The target is a bacterial RNA-binding S4 domain-containing protein.

Target sequence: MSTAKPTAKATAAEKIEIRADPIELTQLLKFAGLFESGGEAKHAINNGAVTVNGAVETAARKKILHGDVISCAGQTLVVKSLSK

Starting antibody Fv, with heavy and light chains each numbered sequentially: VH: EVQLVESGGGLVQPGGSLRLSCAASGFTISDYIMHWVRQAPGKGLEWVAAIQTLTGTTYYADSVKGRFTISADTSKNTAYLQMNSLRAEDTAVYYCSRPNSHGALAVWGQGTLVTVSS VL: DIQMTQSPSSLSASVGDRVTITCRASQDVIKFVAWYQQKPGKAPKLLIYSASNLQSGVPSRFSGSRSGTDFTLTISSLQPEDFATYYCQQYFPPPFTFGQGTKVEIK

This is the structural model for those sequences.
């Protein structure tokens, strides 16, 4: 069951809260609302459209941790794990 | 109030250099990817460069790679575009811009004119 | 680099007309296309983001749609203040390229 709701705010880099890290990169991107499906998210990752901490990431199952900075489609997401 | 103000444009000779500034107010640039977009007189929009200020990651259009450097100074809440080896085709109004939360360019400055001419 | 091919390059229409501008991406950009309006001497103004989402404060006569790599901006009933040049932009991968623009002239 997803607890994810992306922030509705248009004014800042989004702090994306997850219940606990790690989360897989594809799951995070879908949770953040950037993509409607895991397939779209995987497509974006495989084609080099996603960075993790400033480096292009092509592994769809990359483990994402508290404090990681994700960029895709002109957006910046900062991951916050509520368990930390 | 969210605002971007560009400055530093002017007349410069081919081969010269110029540094543009983009002063931000009403928001913190470290939260955003900051962009430069230019428009030659009578022509369309051309995306130039972007910087993800949290990681320092930079992106450039092919037309400016190796000649232009985008940077940010978070203590001054200002982004910069250092333009070296300027050519006549770099003549344009230069806009800085900030995206909305979905990545589209929602906030624009008034632009600053750069003229490269003998 | 992804090319955004915009058509037509210009058009003339009367107040009240339905106007359609198209933009084709040379590669898949998913939904990450924006539309901008620019009036002479002014900075661009964002109209549509994520292919079909209306930016806050933009009149509802503007709409956007996507079919694969084809994107459409529609003005359902052209108003005198809609005289402007319109640009599409993809922002999926960098470089974040613009289309060449469509100038809309009111008769």
């Amino acid at each position: 069951m997803s607890t994810a709701k992306p922030t509705a705010k248009a004014t800042a880099a989004e702090k994306i809260e997850i219940r606990a890290d790690p989360i897989e990169l594809t799951q995070l991107l879908k949770f953040a609302g950037l993509f409607e499906s895991g397939g779209e998210a995987k497509h974006a990752i495989n084609n080099g459209a996603v960075t993790v901490n400033g480096a292009v990431e092509t592994a769809a199952r990359k483990k994402i941790l508290h404090g990681d900075v994700i960029s895709c489609a002109g957006q910046t997401l900062v991951v916050k794990s509520l368990s930390k | 109030e969210v605002q971007l103000v560009e400055s530093g444009g002017g007349l410069v000779q081919p081969g010269g250099s110029l540094r543009l500034s983009c002063a931000a107010s009403g928001f913190t640039i470290s939260d955003y990817i900051m962009h430069w977009v230019r428009q030659a007189p009578g022509k369309g929009l051309e995306w130039v460069a972007a910087i993800q200020t949290l990681t320092g990651t930079t992106y450039y259009a092919d037309s400016v790679k190796g000649r232009f450097t985008i940077s940010a100074d978070t203590s001054k809440n200002t982004a910069y575009l250092q333009m070296n080896s300027l050519r006549a085709e770099d003549t344009a109004v230069y806009y800085c811009s900030r995206p909305n939360s979905h990545g589209a360019l929602a906030v624009w400055g008034q632009g600053t004119l750069v003229t490269v001419s003998s | 680099d992804i090319q955004m091919t915009q058509s037509p390059s210009s058009l003339s229409a009367s107040v009240g007309d339905r106007v359609t501008i198209t933009c084709r991406a040379s590669q898949d950009v998913i939904k990450f296309v924006a539309w901008y309006q620019q009036k002479p001497g002014k900075a661009p103004k964002l109209l549509i983001y994520s292919a079909s989402n209306l930016q806050s404060g933009v009149p509802s006569r503007f709409s956007g749609s996507r079919s694969g790599t084809d994107f459409t901006l529609t003005i359902s009933s052209l108003q005198p203040e809609d005289f402007a040049t319109y640009y599409c932009q993809q922002y999926f991968p960098p470089p974040f390229t613009f289309g060449q623009g469509t100038k809309v002239e009111i008769k």

Every structure and binding effect described here is a computed prediction rather than a laboratory measurement.

## Light D28Y + light Y91W

Is this variant a gain, a loss or neutral for binding?

Prediction: A loss, so the starting antibody remains the working design. Light D28 hydrogen-bonds to target H43, whereas tyrosine only rests against it. Tryptophan at light 91 keeps the contact with target A73 and adds a hydrogen bond to its backbone, but heavy T55 loses touch with target N53. Either substitution could be responsible.

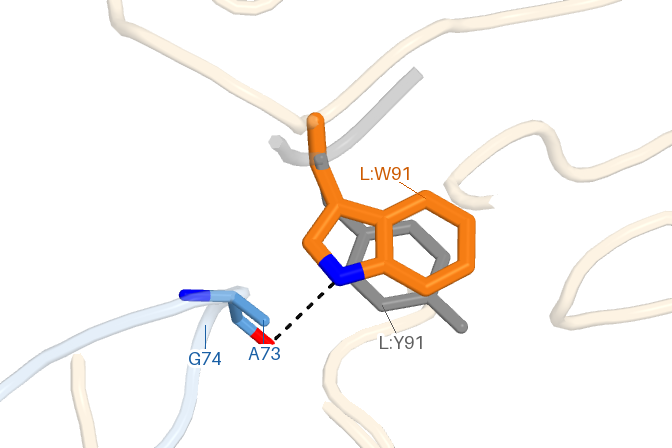
Light Y91W beside target A73 and G74, with the old side chain gray, the new one orange and target residues blue. Throughout, dashed lines are the polar contacts of just the one model drawn; a bond that most other predictions lack is treated as absent in the text.

## Heavy N100R + light D28Y

Is binding preserved in this variant?

Prediction: No, it is reduced. Neither residue at heavy 100, in CDR-H3, holds a lasting target contact. Light Y28 again gives up the hydrogen bond to target H43, and heavy H102 loses its backbone bond to target Q75. D28Y is a suspect, though it never appears alone.

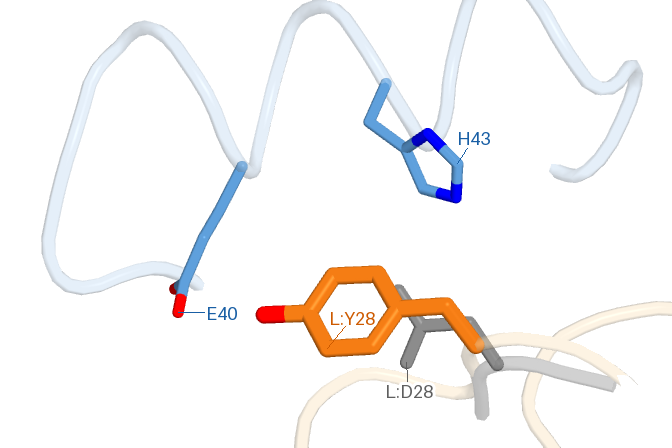
Light D28Y with target E40 and H43.

## Heavy R98P + light F32S

Does this variant bind more tightly than the working design?

Prediction: No, far less tightly, and its position on the target becomes uncertain. Heavy R98 only grazes target T11, but light F32 lies against target F35 and A73. Serine may strip away that nonpolar contact, while proline may distort the base of CDR-H3.

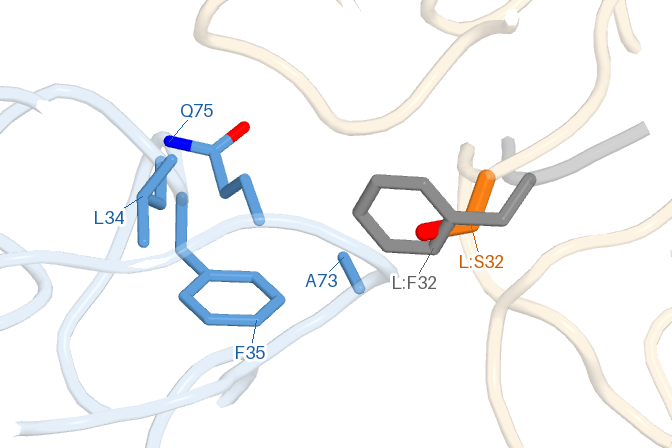
Light F32S with target L34, F35, A73 and Q75.

## Heavy S101E + light F92Y

Would you call this variant a gain or a loss?

Prediction: Seemingly neither, and it is not kept. Glutamate at heavy 101 trades serine's contact with target A10 for glancing ones with E14 and Q75. Tyrosine at light 92 retains target A44 and A49 and adds F35, while light D28 and I30 let go of target H43. These changes may offset each other.

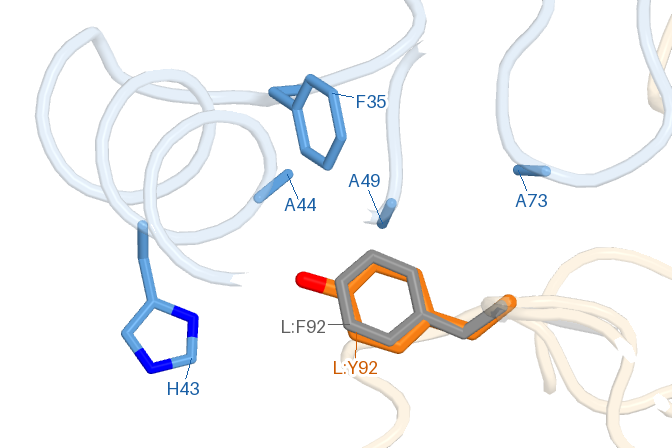
Light F92Y with target F35, H43, A44, A49 and A73.

## Heavy H102S + light F32M

How should this variant be labelled: gain, loss or neutral?

Prediction: A large loss, with no reliable bound structure. Heavy H102 bonds to target Q75 through its backbone, which serine could in principle also do. Flexible methionine may be a poor stand-in for the flat ring of light F32 against target F35 and A73, although the substitutions cannot be separated.

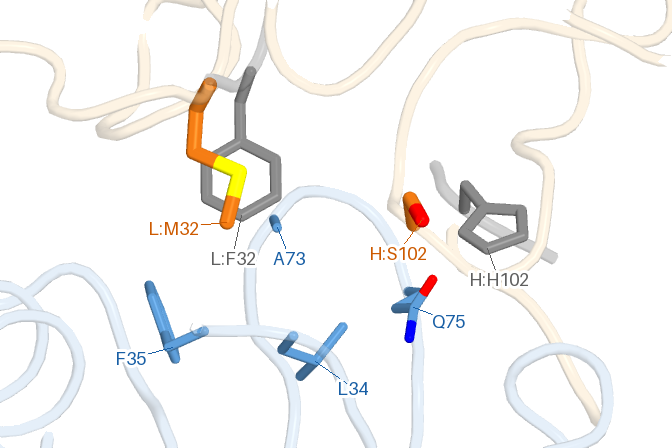
Light F32M and heavy H102S with target L34, F35, A73 and Q75.

## Light K31L + light Y91M

Does binding survive in this variant?

Prediction: It is greatly reduced, and the complex cannot be modelled with confidence. Light K31 hydrogen-bonds to the backbone of target L34, which a leucine side chain cannot do. Methionine removes the light Y91 ring that meets target A73. Either change may matter.

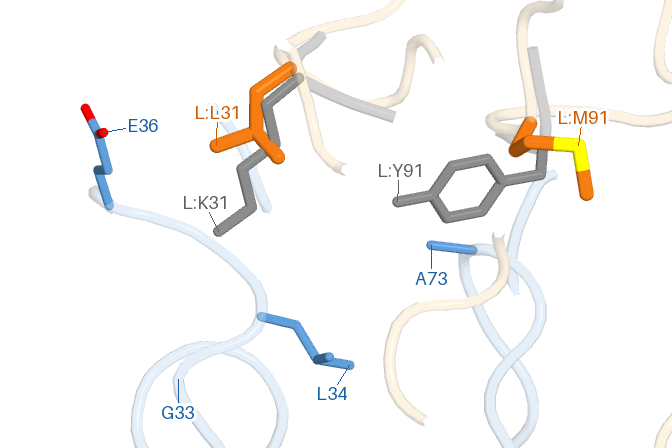
Light Y91M and K31L with target G33, L34, E36 and A73.

## Heavy D31E + heavy Q52N

Is this variant a tighter binder than the working design?

Prediction: Yes, and it becomes the working design. In CDR-H2, the shorter asparagine keeps glutamine's hydrogen bond to target S71 and adds one to T76. In CDR-H1, glutamate leans on target A13, replacing aspartate's contact with A12 and backbone bond to A13. An amide well placed between strand hydroxyls plausibly helps, but the gain belongs to the pair.

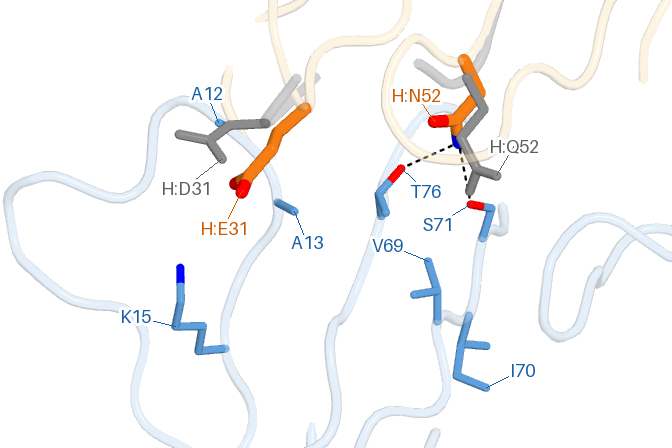
Heavy D31E and Q52N with target A12, A13, S71 and T76.

## Heavy I33R + heavy S101H

In your view, does this variant help or hurt binding?

Prediction: It seemingly hurts a great deal, leaving no trustworthy binding arrangement. Heavy I33 sits against target G74, and heavy S101 against target A10. Such close approaches to small residues may leave little room for a long, charged arginine or a histidine ring.

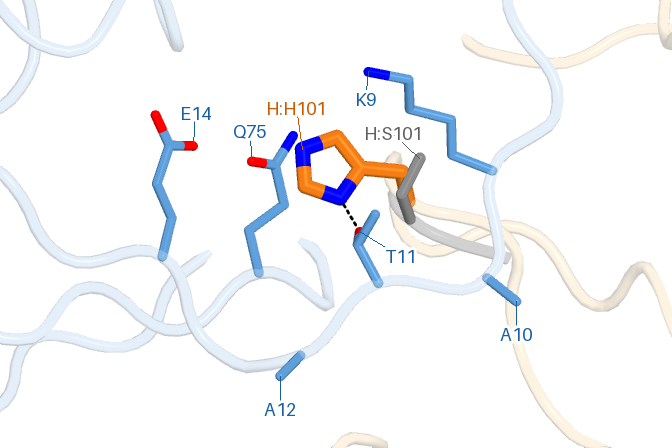
Heavy S101H with target K9, A10, T11, A12, E14 and Q75.

## Heavy L54P + light K31R

Gain, loss or neutral: which describes this variant?

Prediction: Loss. Light K31 now only brushes target G33 and L34, whereas arginine hydrogen-bonds to both backbones and forms a salt bridge with target E40. Proline at heavy 54, however, leaves target V69 for T76. Losing leucine's hydrophobic contact, or constraining CDR-H2, may outweigh the new polar bonds.

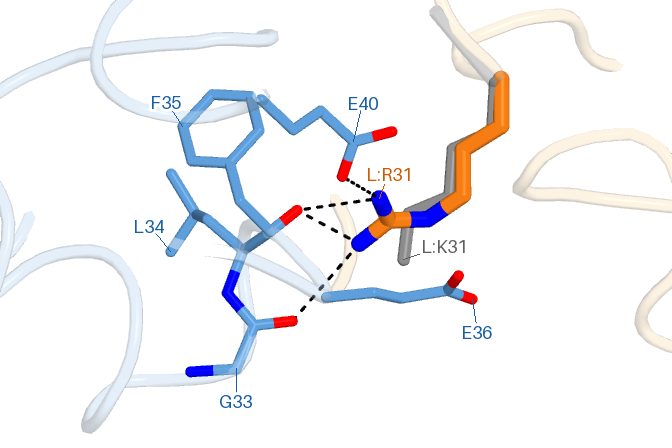
Light K31R with target G33, L34, F35, E36 and E40.

## Heavy L54F

Is binding maintained in this variant?

Prediction: No, it is reduced. Phenylalanine keeps leucine's contact with target V69 and also reaches V78, so the contacts do not explain the decline. A rigid ring may fit this strand surface less well than a branched aliphatic chain.

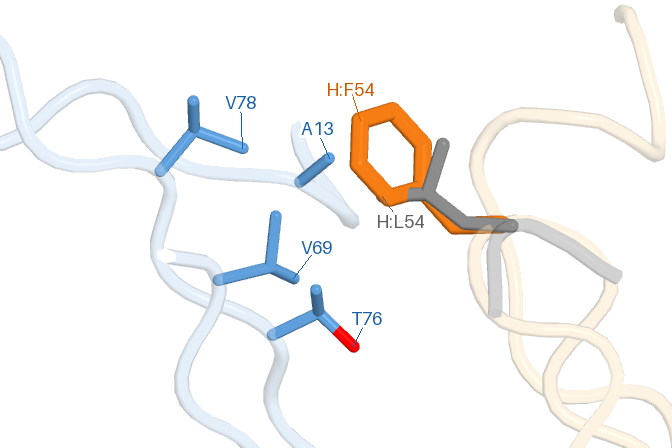
Heavy L54F with target A13, V69, T76 and V78.

## Heavy Y32F + heavy H102A

Does this variant hold the target more tightly than the working design?

Prediction: No, about as tightly, and it is set aside. Phenylalanine at heavy 32 extends tyrosine's contact with target A12 to A10 and T11. Alanine at heavy 102 keeps the backbone bond to target Q75. Histidine thus seems dispensable, which casts more suspicion on light F32M in the earlier pairing with heavy H102S.

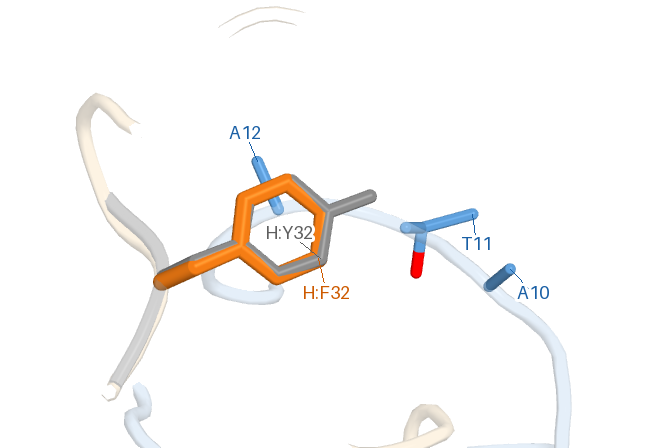
Heavy Y32F with target A10, T11 and A12.

## Heavy S101T + light F96Y

Would you judge this variant a gain or a loss?

Prediction: Seemingly a gain, and both substitutions join the working design. Threonine at heavy 101 exchanges contact with target A10 for faint ones with K9, T11 and Q75. Tyrosine at light 96 just reaches target G74, where phenylalanine has no persistent contact. Light D28 gains a backbone hydrogen bond to target H43. These subtle shifts do not single out a cause.

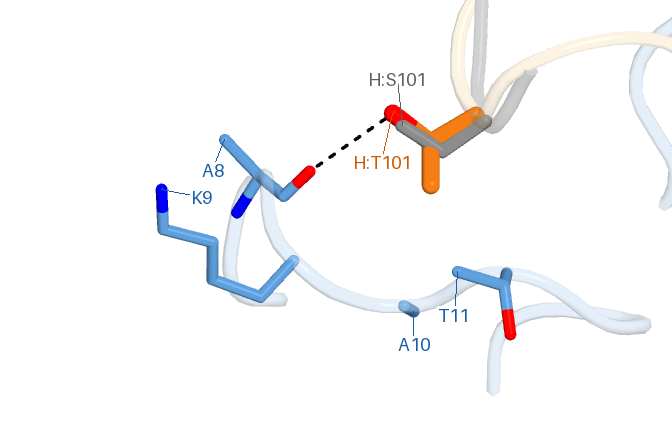
Heavy S101T with target A8, K9, A10 and T11.

## Light Y91N + light F92M

Does this variant count as a gain, a loss or neutral?

Prediction: A loss. Asparagine at light 91 hydrogen-bonds to the backbone of target A73 but gives up tyrosine's packing there. Methionine at light 92 keeps target H43 and picks up N47, but loses A44 and A49. These CDR-L3 rings probably cover the alanines better than their replacements do.

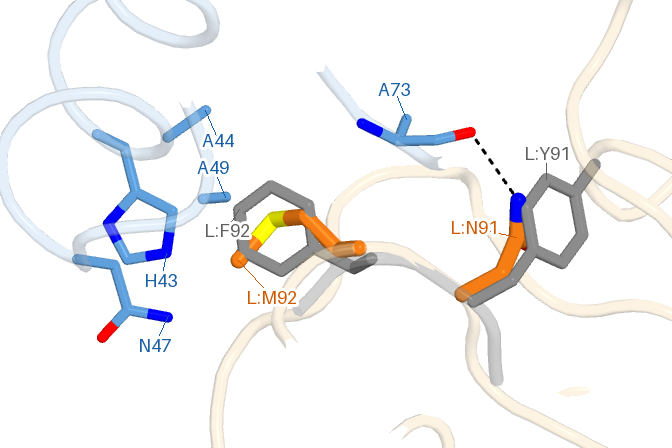
Light F92M and Y91N with target H43, A44, N47, A49 and A73.

## Heavy S30D + heavy Y32Q

Is binding retained in this variant?

Prediction: Yes, essentially, though the working design stays unchanged. Neither residue at heavy 30 engages the target consistently. Glutamine at heavy 32 only skims target A10, T11 and A12, where tyrosine rests on A12. This loop contact appears not to need a ring.

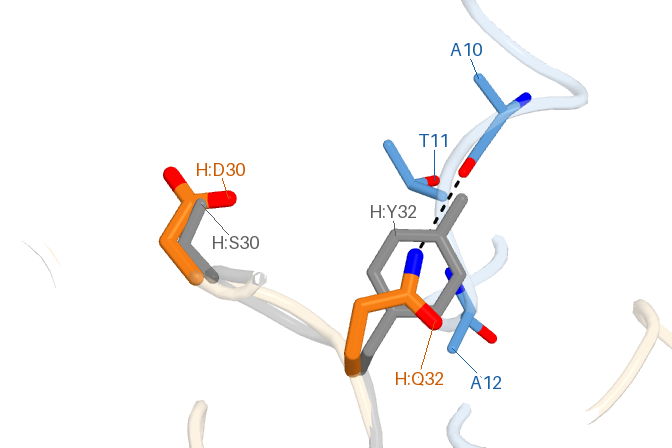
Heavy Y32Q and S30D with target A10, T11 and A12.

## Heavy L54I

Does this variant bind more tightly than the working design?

Prediction: No, about equally, so leucine stays. Isoleucine keeps target V69 and adds T76. Heavy E31 and Y32 gain contacts with target T11 and A10, respectively, while light D28 loses its backbone bond to target H43. A branched aliphatic chain of leucine's size seems to suit this site.

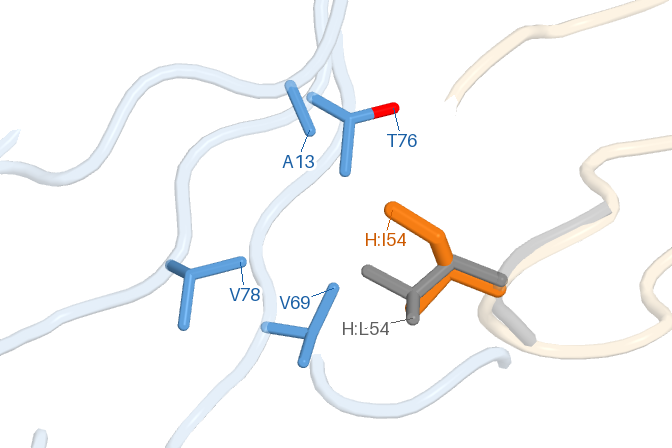
Heavy L54I with target A13, V69, T76 and V78.

## Light P93L

Would you say this variant is a gain or a loss?

Prediction: Seemingly a gain, and it is adopted. Proline at this CDR-L3 position hardly reaches target A49, whereas leucine settles against it. Light F92 also gains target N47, and heavy E31 gains target A12. The improvement comes from this substitution alone, probably through fuller nonpolar coverage of A49.

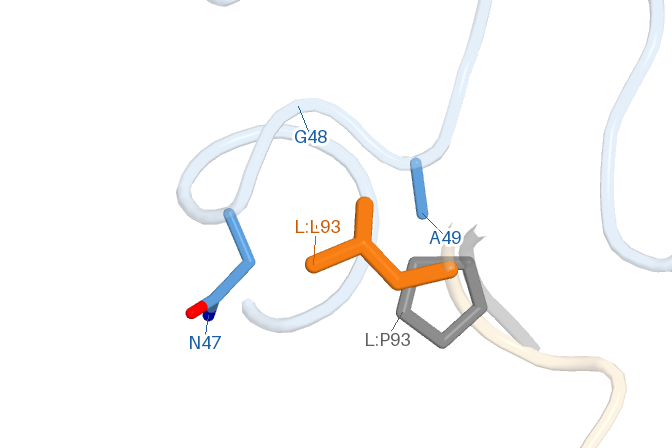
Light P93L with target N47, G48 and A49.

## The resulting design

The best design carries heavy D31E + Q52N + S101T and light P93L + F96Y. It is predicted to bind far better than the start, with a confidently modelled interface.

Final sequence: VH: EVQLVESGGGLVQPGGSLRLSCAASGFTISEYIMHWVRQAPGKGLEWVAAINTLTGTTYYADSVKGRFTISADTSKNTAYLQMNSLRAEDTAVYYCSRPNTHGALAVWGQGTLVTVSS VL: DIQMTQSPSSLSASVGDRVTITCRASQDVIKFVAWYQQKPGKAPKLLIYSASNLQSGVPSRFSGSRSGTDFTLTISSLQPEDFATYYCQQYFLPPYTFGQGTKVEIK

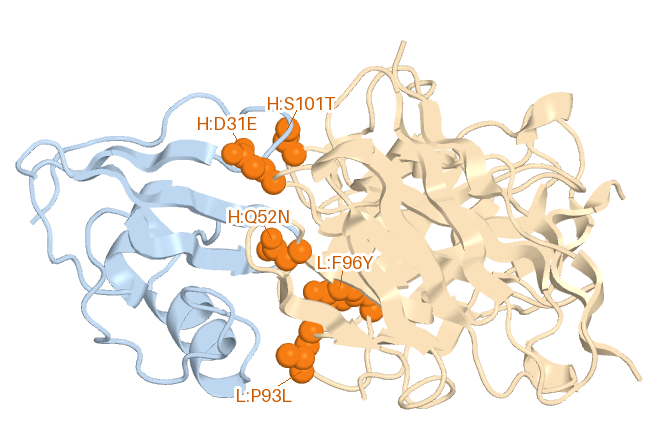
The final complex, with the target pale blue, the binder pale orange and side chains that differ from the start as orange spheres.

## What does this target want from a binder?

The predictions favor aromatic residues at light 32, 91 and 92, covering target F35, A73, A44 and A49, with leucine at light 93 adding to the coverage of A49. Light D28 and I30 flank this patch at target H43.

On the heavy chain, they favor asparagine at 52, bonding to target S71 and T76, alongside glutamate at 31 against target A12 and A13. Leucine or isoleucine at heavy 54 suits target V69, and heavy I33 covers target G74. Heavy T101 and light Y96 are favored as a pair. Heavy 30, 32 and 102 appear more forgiving.

The predictions disfavor phenylalanine at heavy 54. On the less certain evidence of paired substitutions, they also argue against removing the light-chain rings at 32, 91 and 92, tyrosine at light 28, proline at heavy 54 or 98, and heavy R33 with H101. Extra contacts alone do not ensure better predicted binding.